Reshaping a nanobody against ribosomal protein L15

The target is 50S ribosomal protein L15 from Betaproteobacteria: MTRERNFEVRLTELERLPIDEIDLLALQAAGVVPGAALAAKVILSGAITRKVTLRGVGATKGARAAIEAAGGSVTE

The starting nanobody, numbered sequentially rather than by an antibody scheme, is: QVQLQESGGGLVQSGGSLRLSCAASRNDIRDLAVGWYRQAPGNQRELVASIAIDGRTAYVDSVKGRFTISRDIAENTVYLQMNSLNPEDTAVYYCKGVYIEGDRSYHYWGKGTQVTVSS

This is the structural model for those sequences.
Amino acid sequence: MTRERNFEVRLTELERLPIDEIDLLALQAAGVVPGAALAAKVILSGAITRKVTLRGVGATKGARAAIEAAGGSVTE
Amino acid sequence: QVQLQESGGGLVQSGGSLRLSCAASRNDIRDLAVGWYRQAPGNQRELVASIAIDGRTAYVDSVKGRFTISRDIAENTVYLQMNSLNPEDTAVYYCKGVYIEGDRSYHYWGKGTQVTVSS
């Protein structure tokens, strides 16, 4: 909680974003994580139905499967 | 098309300092989230420091207190001041910018600048 630098991002939050290529700087630019964030990881919370490409942003096993099922990809 | 051009790399002895520059063309630097990344041989490229659109900065623990990211609006340039360098800081340093417009994100990488720290 205090001075947290690693942020969890829900699939619902990705679904709401109007952008398709997503890395840490993009999440900061979109306001999904604070400017002080050093890392982000997408967790299986909510759903994603649109294609997104994650680069340099982690995902739990379930979140990765959901992203890939919607036609997207996750690369480290 | 936005271009990012890094400069300021070189060879420096342990304990020394270097300042890296990332000059942006086309986009106002105030509209970019900018990060400095580094890649040592055999390793993955890793974030070192970032400056958000609103000016907030972040640093990984290994460089905190030694590195400072800043921007110069008049020169449309982001800087990375690197002090108290040690051999573990040896890497190619890249700047990256992200700009969001409507429903698209635009991602720009520089070509990199080599930093070598000798003991």
């Amino acid at each position: 909680m205090t001075r947290e630098r690693n942020f969890e991002v829900r699939l619902t939050e990705l679904e709401r974003l109007p952008i398709d290529e997503i890395d840490l700087l993009a999440l900061q630019a979109a306001g999904v994580v604070p400017g002080a964030a050093l890392a982000a990881k997408v967790i299986l919370s909510g759903a994603i139905t649109r294609k997104v490409t994650l680069r340099g942003v982690g995902a739990t096993k379930g979140a990765r499967a959901a992203i890939e099922a919607a036609g997207g990809s996750v690369t480290e | 098309q936005v271009q990012l051009q890094e400069s300021g790399g070189g060879l420096v002895q342990s304990g020394g300092s270097l300042r890296l520059s990332c000059a942006a063309s086309r986009n106002d630097i105030r509209d970019l989230a900018v990060g400095w990344y580094r890649q040592a041989p055999g390793n993955q490229r890793e974030l070192v420091a970032s400056i958000a659109i609103d000016g907030r900065t972040a640093y990984v623990d290994s460089v905190k207190g030694r590195f400072t990211i800043s921007r110069d609006i008049a020169e449309n340039t982001v800087y990375l001041q690197m002090n108290s360098l040690n051999p573990e800081d040896t890497a190619v340093y890249y700047c990256k910018g992200v700009y969001i417009e409507g429903d698209r994100s635009y991602h720009y990488w520089g070509k990199g600048t080599q930093v070598t720290v000798s003991s």

All structures and binding effects described here are computed predictions, not measurements.

The starting design is our first template, the sequence in which replacements are made. In its CDR3 loop, I100 rests against target I19, A29 and A30, and D103 against target P18. Does I100Y/D103E leave predicted binding better or worse? Worse. The mutant has no reliable modelled pose. Tyrosine may be too bulky for this small hydrophobic patch, though the two replacements cannot be judged separately.

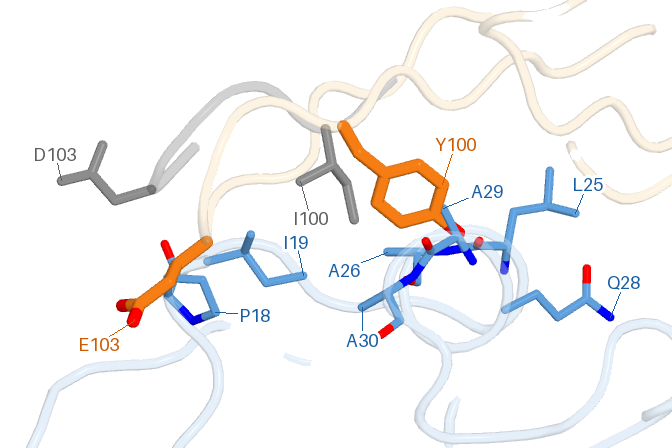
I100Y/D103E laid onto the template's pose near target P18, I19, A29 and A30, with old side chains gray, new ones orange and target residues blue. Dashes in these pictures mark polar contacts in a single prediction; some don't hold up in repeat predictions, and the text doesn't count them.

Binder S50, in CDR2, only grazes target L25, Q28, G35 and A37, while binder S105 touches target I19 and hydrogen-bonds to the E21 backbone. Is S50I/S105A enhancing, neutral or detrimental to predicted affinity? Neutral, so the template stays. I50 settles against target L24, L25 and Q28, and A105 keeps the I19 contact but loses the hydrogen bond. Gain and loss may cancel.

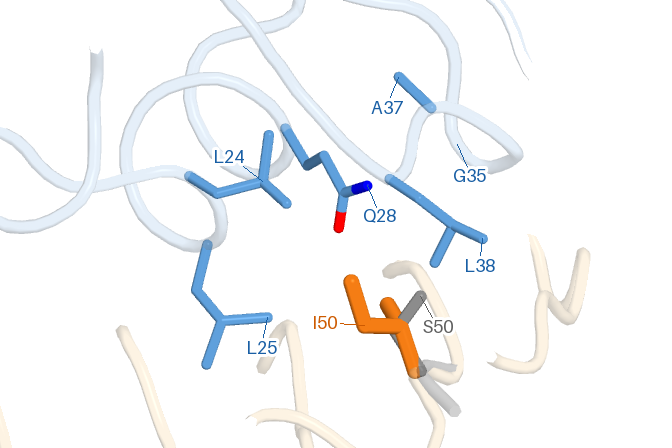
S50I beside target L24, L25 and Q28.

Binder K96 forms a salt bridge with target D23 and lies against L25. Does K96E/S105N, which also alters the serine beside target I19 and E21, give the target a stronger predicted partner? No, a weaker one, with no dependable pose. Placing a negative charge next to D23 probably turns attraction into repulsion, although S105N may contribute.

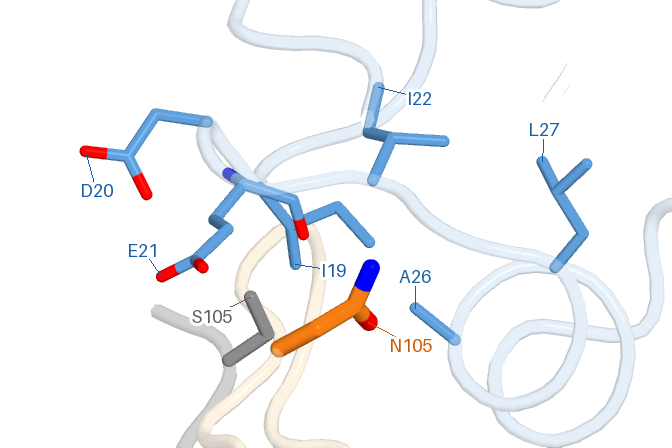
S105N laid onto the template's pose near target I19, D20 and E21.

Binder V98 sits against L25 and A26 on a target helix. Should we expect V98L to bind better or worse than the template? Worse. The mutant cannot be placed with confidence. Leucine is also hydrophobic, so the likely problem is a side chain too long for the space against the helix.

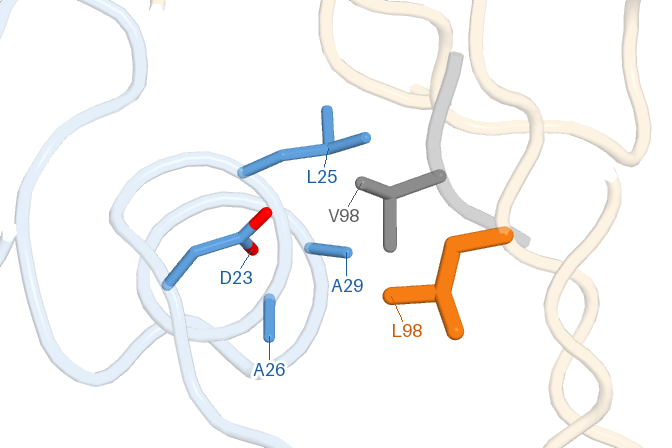
V98L beside target D23, L25, A26 and A29.

Binder V34 grazes target L25, A52 touches target G35, A58 meets target A36 and L38, and S105 still holds target I19 and E21. How would you classify the predicted effect of V34M/A52L/A58Y/S105G? Enhancing, and this mutant becomes the template. The pose shifts: L52 meets target Q28, Y58 covers target G35 and A36, and G105 makes a main-chain hydrogen bond with the backbone of target P18. M34 remains marginal.

Elsewhere, binder A33 moves from target L25 to A29, binder Y37 hydrogen-bonds to target D23, and binder Q44 reaches target E76. Binder I53 and I100 let go of target A29 and I19, respectively. Larger CDR2 side chains may cover the surface better while glycine lets CDR3 approach closely, but no single replacement can take the credit.

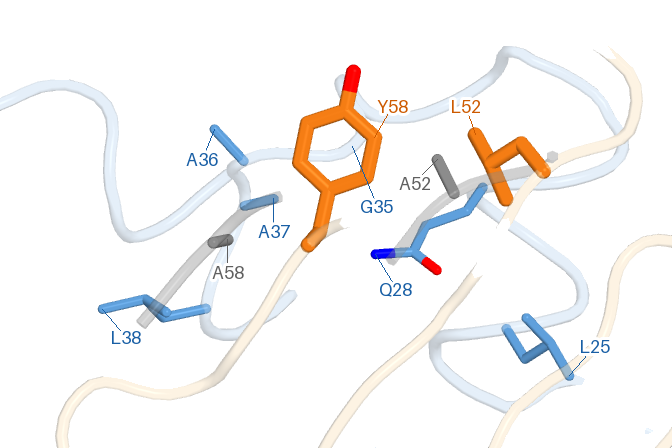
A58Y and A52L near target Q28, G35, A36 and L38.

Binder G105 now bonds to the backbone of target P18, and its neighbour Y106 brushes target I19. Would G105R/Y106L make a stronger predicted partner? No, a far weaker one, without a trustworthy pose. A long arginine probably cannot fit where the two backbones meet, though Y106L is not ruled out.

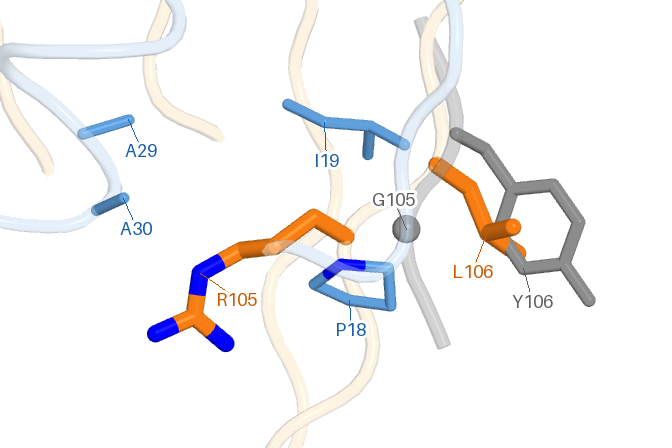
G105R/Y106L near target P18 and I19.

The binder's own G35, in CDR1, lies just within reach of target L25, and binder L52 leans on target Q28. Is G35R/L52A predicted to bind better or worse? Far worse, and no convincing pose emerges. Arginine may crowd a charge against hydrophobic L25, while alanine presumably gives up the Q28 contact.

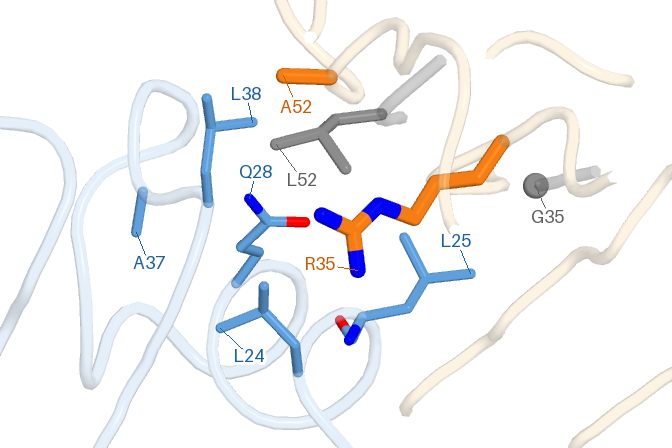
Binder G35R/L52A near target L24, L25 and Q28.

Return to binder Y106, which only skims target I19. Is Y106R enhancing, neutral or detrimental in the prediction? Neutral, and it is not carried forward. Arginine skims I19 just as lightly. Tolerance of such different chemistry suggests that this side chain contributes little to the interface.

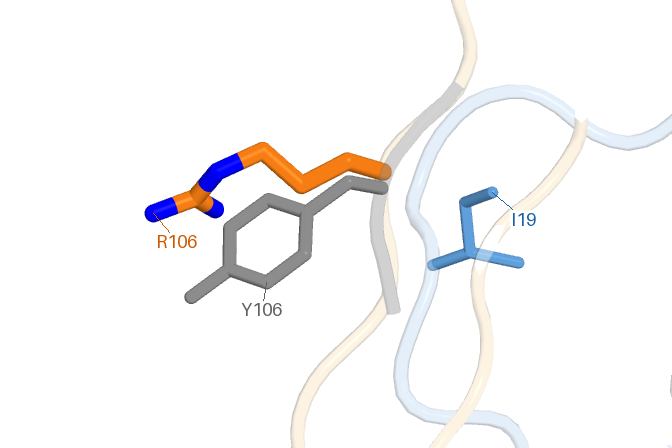
Y106R beside target I19.

Binder I53 has no lasting target contact, whereas H107 lies against target I19 and E21 and hydrogen-bonds to the latter. Does I53V/H107N offer a stronger predicted partner? Yes, a much stronger one, and it becomes the template. V53 stays out of contact, while N107 keeps I19 and hydrogen-bonds to the backbone of E21. The compact amide may suit this target loop better than a ring does, although an indirect effect of I53V remains possible.

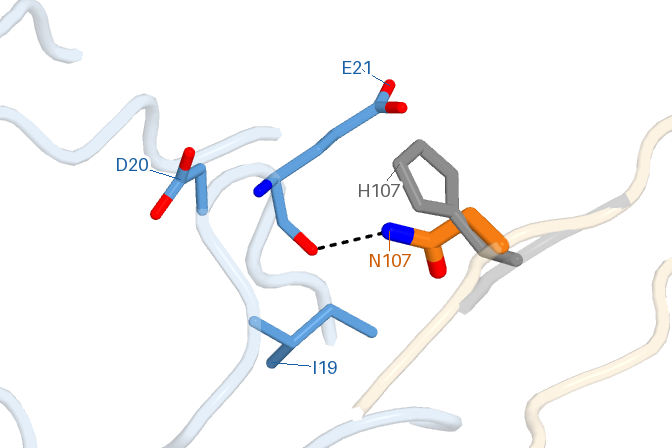
H107N beside target I19, D20 and E21.

Binder D28, in CDR1, makes no consistent contact with the target. Does D28I leave modelled binding better or worse? Neither; it looks about equal, and the template stays. Isoleucine is also out of contact, which probably explains the tolerance, even though binder L52 loses its contact with target Q28.

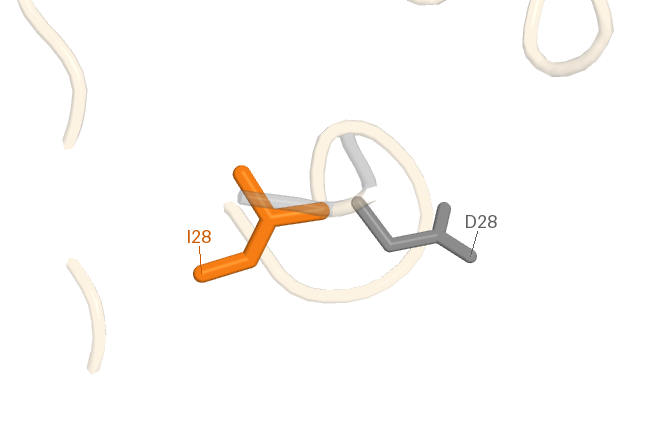
D28I, with no target residue near enough to draw.

Binder Y58 covers target G35 and A36, V98 meets target L25, A26 and A29, and G105 and N107 hold the target loop at P18, I19 and E21. How would you class the effect of Y58W/V98T/G105N/N107H on computed affinity? Strongly detrimental. With no reliable pose, the cause is uncertain. Polar threonine against a hydrophobic helix face and disruption of both backbone bonds are plausible contributors.

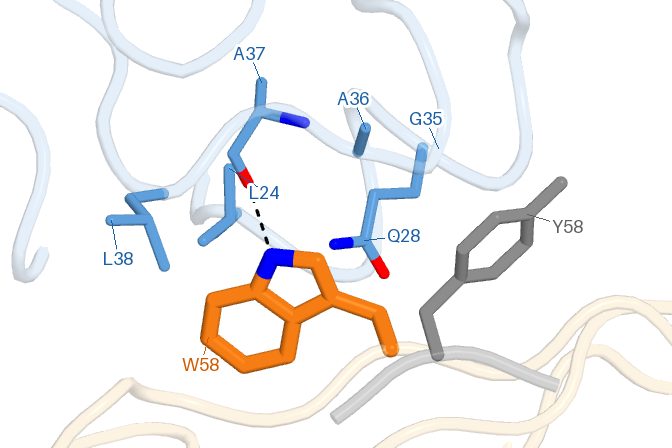
Y58W near target G35, A36, A37 and L38.

Binder L52 contacts target Q28, and N107 touches target I19 while bonding to the E21 backbone. Is L52A/N107V expected to be a stronger partner? No, a far weaker one. A52 only brushes target G35, and V107 keeps I19 but has no polar side chain for the hydrogen bond. Binder Q44 also loses target E76, and Y58 slides from target G35 toward L38. Trimming two separate contacts may loosen the whole interface.

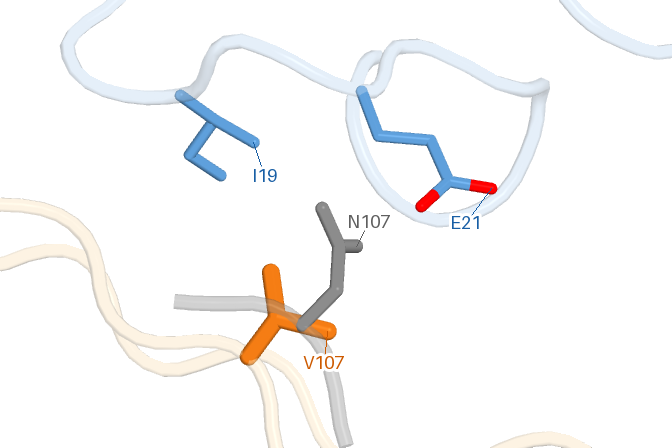
N107V beside target I19 and E21.

Binder R104 grazes target P18, near the backbone bonds made by G105 and N107, while Y58 lies over target G35 and A36. Does Y58W/R104Y/G105S/N107L make predicted binding better or worse? Far worse. W58 spreads over target L24, A36, A37 and L38 and bonds to the A37 backbone, S105 engages target P18 and I19, and Y104 stays peripheral. However, L107 loses the bond to target E21, and binder Q44 and V98 no longer pack against target E76 and A26, respectively. These losses may outweigh the tryptophan's wider reach.

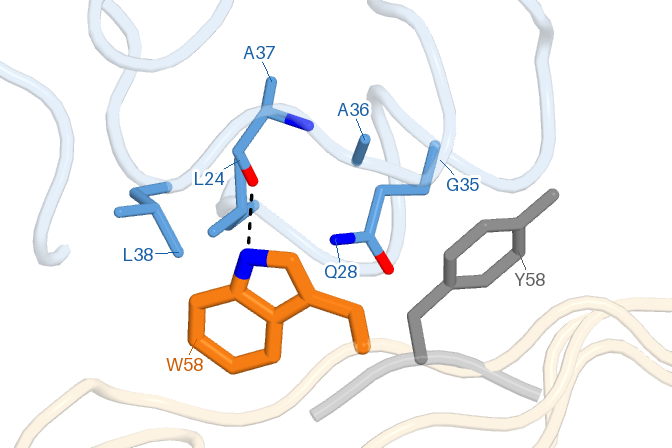
Y58W near target L24, A36, A37 and L38.

Binder S50 now hydrogen-bonds to target Q28, and Y58 covers target G35 and A36. Binder G35 and Y59 lightly touch target L25 and L38, respectively. Is G35I/S50P/Y58N/Y59V enhancing, neutral or detrimental to modelled affinity? Strongly detrimental. I35 gains packing against target L25, but P50 loses the hydrogen bond, N58 merely grazes target L38, and V59 is out of contact. Other contacts rearrange, with binder Y37 leaving target L25. Losing the ring at 58 and forcing proline into a strand are both plausible causes.

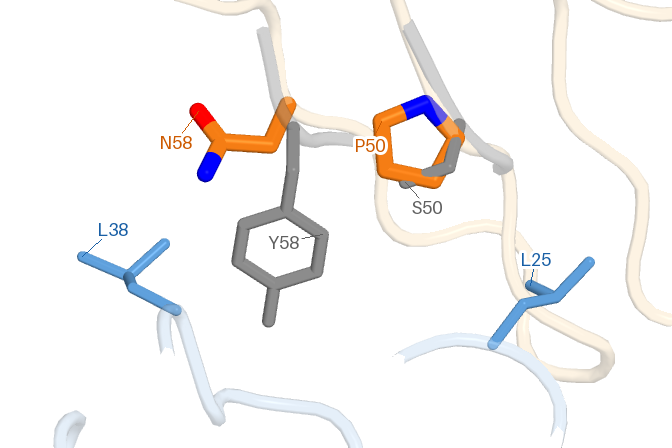
Y58N and S50P near target L25 and L38, with the template laid onto the mutant's pose.

Binder G105 holds target P18 through its backbone alone. Does G105S by itself give a stronger predicted partner? No, a far weaker one. Serine keeps that bond, adds another to the P18 backbone and touches target I19, yet binder N107 loses both its I19 contact and its bond to target E21. Even a small side chain here seems to displace a more valuable neighbour.

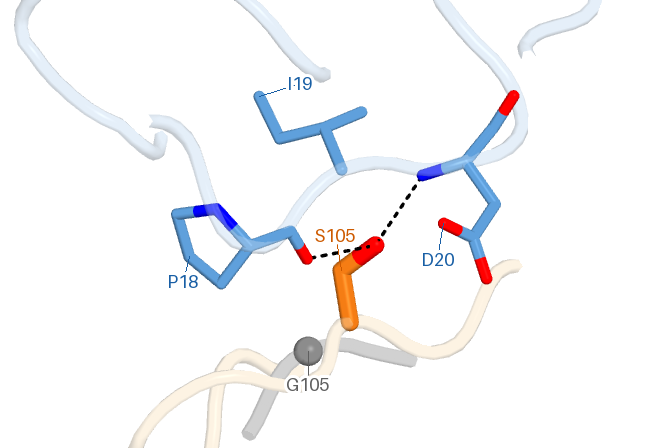
G105S beside target P18, I19 and D20.

Binder L52 meets target Q28, Y58 covers target G35 and A36, Y59 skims target L38, and I100 nestles among target P18, A29 and A30. Should L52Y/Y58H/Y59M/I100L bind better or worse in the prediction? Worse. Y52 hydrogen-bonds to target Q28, both Y52 and H58 bond to the target's G35 backbone, L100 adds target I19, and M59 makes no lasting contact. The contacts look richer and do not explain the decline.

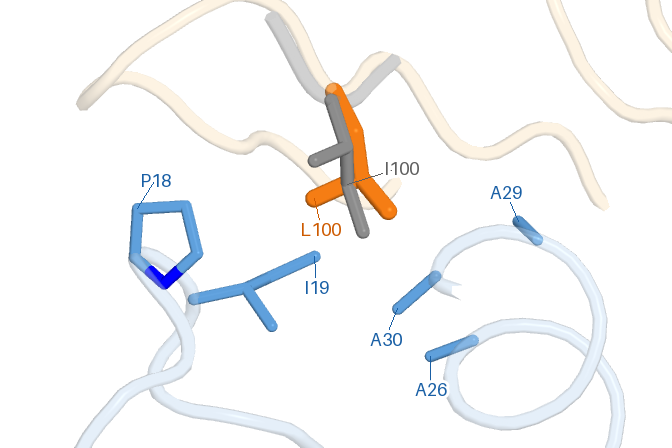
I100L among target P18, I19, A29 and A30.

Binder R56, in CDR2, has no persistent target contact. Is the charge reversal R56E enhancing, neutral or detrimental to predicted affinity? Enhancing, and the mutant becomes the template. E56 is also out of contact, and binder S50 loses its hydrogen bond to target Q28, so the contacts do not account for the gain. Longer-range electrostatics or a change in loop shape might.

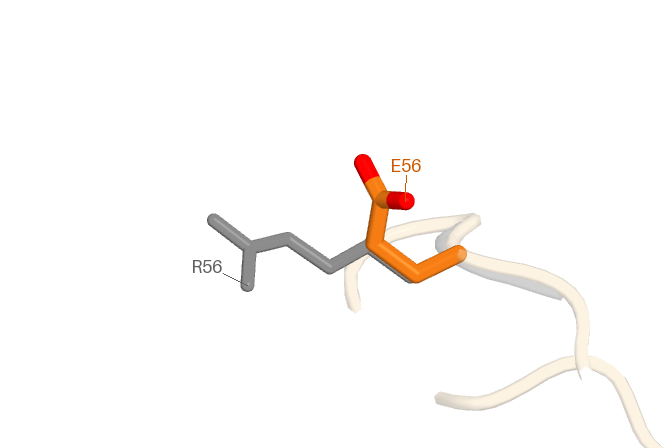
R56E, with no target residue near enough to draw.

With E56 in place, binder G105 still bonds to the backbone of target P18. Does G105S yield a stronger predicted partner on this template? No, again a far weaker one. Serine keeps the backbone bond and touches target I19, and binder S50 regains target Q28, but N107 once more loses target I19 and E21. The repeat supports the idea that the side chains at 105 and 107 compete for space.

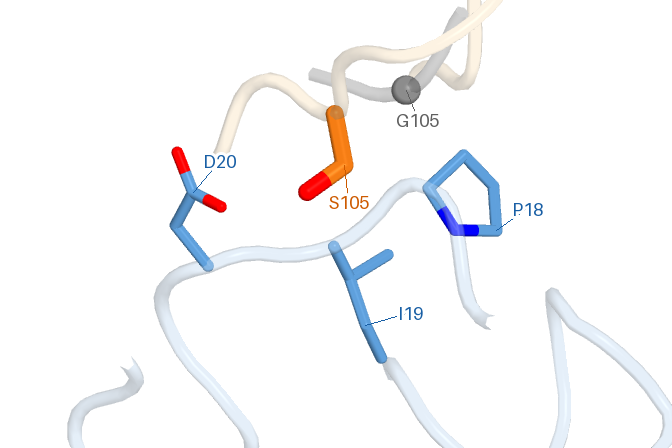
G105S near target P18, I19 and D20.

Binder A33 rests on target A29, Y58 covers target G35 and A36, and R104 brushes target P18, to which G105 bonds. Does A33L/Y58M/R104V/G105L leave computed binding better or worse? Far worse, with no dependable pose. Leucine at 105 is a likely culprit given the serine results, though crowding at 33 and loss of the ring at 58 may add to the harm.

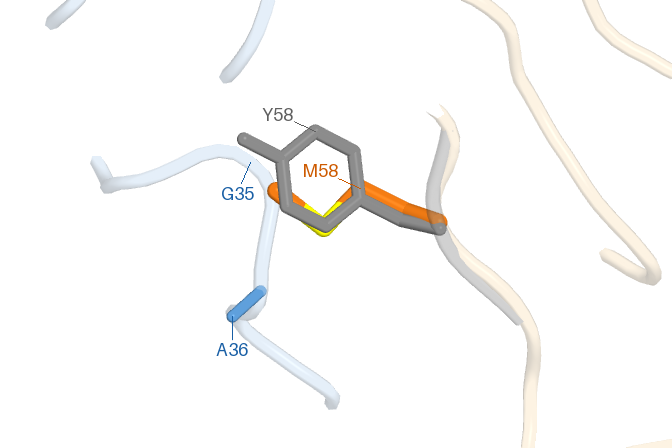
Y58M laid onto the template's pose near target G35 and A36.

The best design overall carries V34M/A52L/I53V/R56E/A58Y/S105G/H107N and is predicted to bind far better than the start, with a confidently modelled interface. Its sequence is: QVQLQESGGGLVQSGGSLRLSCAASRNDIRDLAMGWYRQAPGNQRELVASILVDGETYYVDSVKGRFTISRDIAENTVYLQMNSLNPEDTAVYYCKGVYIEGDRGYNYWGKGTQVTVSS

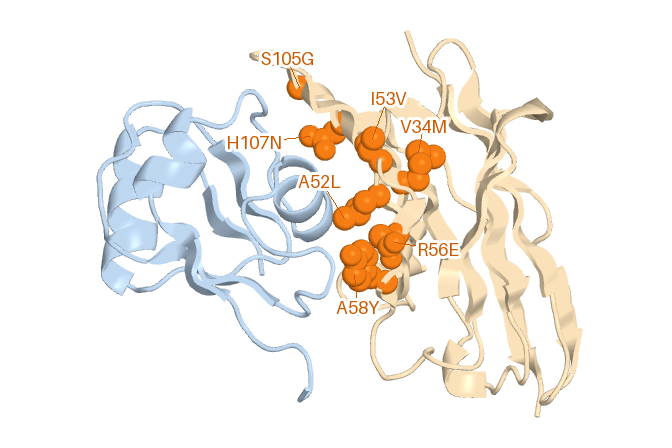
The final complex, with the target pale blue, the binder pale orange and side chains that differ from the start as orange spheres.

The predictions favor a binder that grips the backbone of the target loop from P18 to E21. In the final pose this calls for glycine at binder position 105, bonded to target P18, and asparagine at 107, touching target I19 and bonded to E21. Along the adjoining target helix, they favor closely fitting hydrophobic side chains: binder A33, L47, V98 and I100 together cover target L24, L25, A26, A29 and A30. Target D23 is met by a positive charge from binder K96 and a hydrogen bond from Y37. Binder L52 against target Q28, the Y58 ring over target G35 and A36, and Q44 at target E76 complete the interface. Outside it, glutamate is favored over arginine at binder position 56.

The clearest things to avoid, each predicted from a single replacement, are serine in place of binder G105 and leucine in place of V98. Combined mutants also argue, less directly, against larger residues at 105, a negative charge at 96, hydrophobic residues at 107, bulk at binder positions 33, 35 and 100, and abandoning L52 or Y58. Extra contacts alone are a poor guide, since several mutants gain them and are still predicted to bind worse.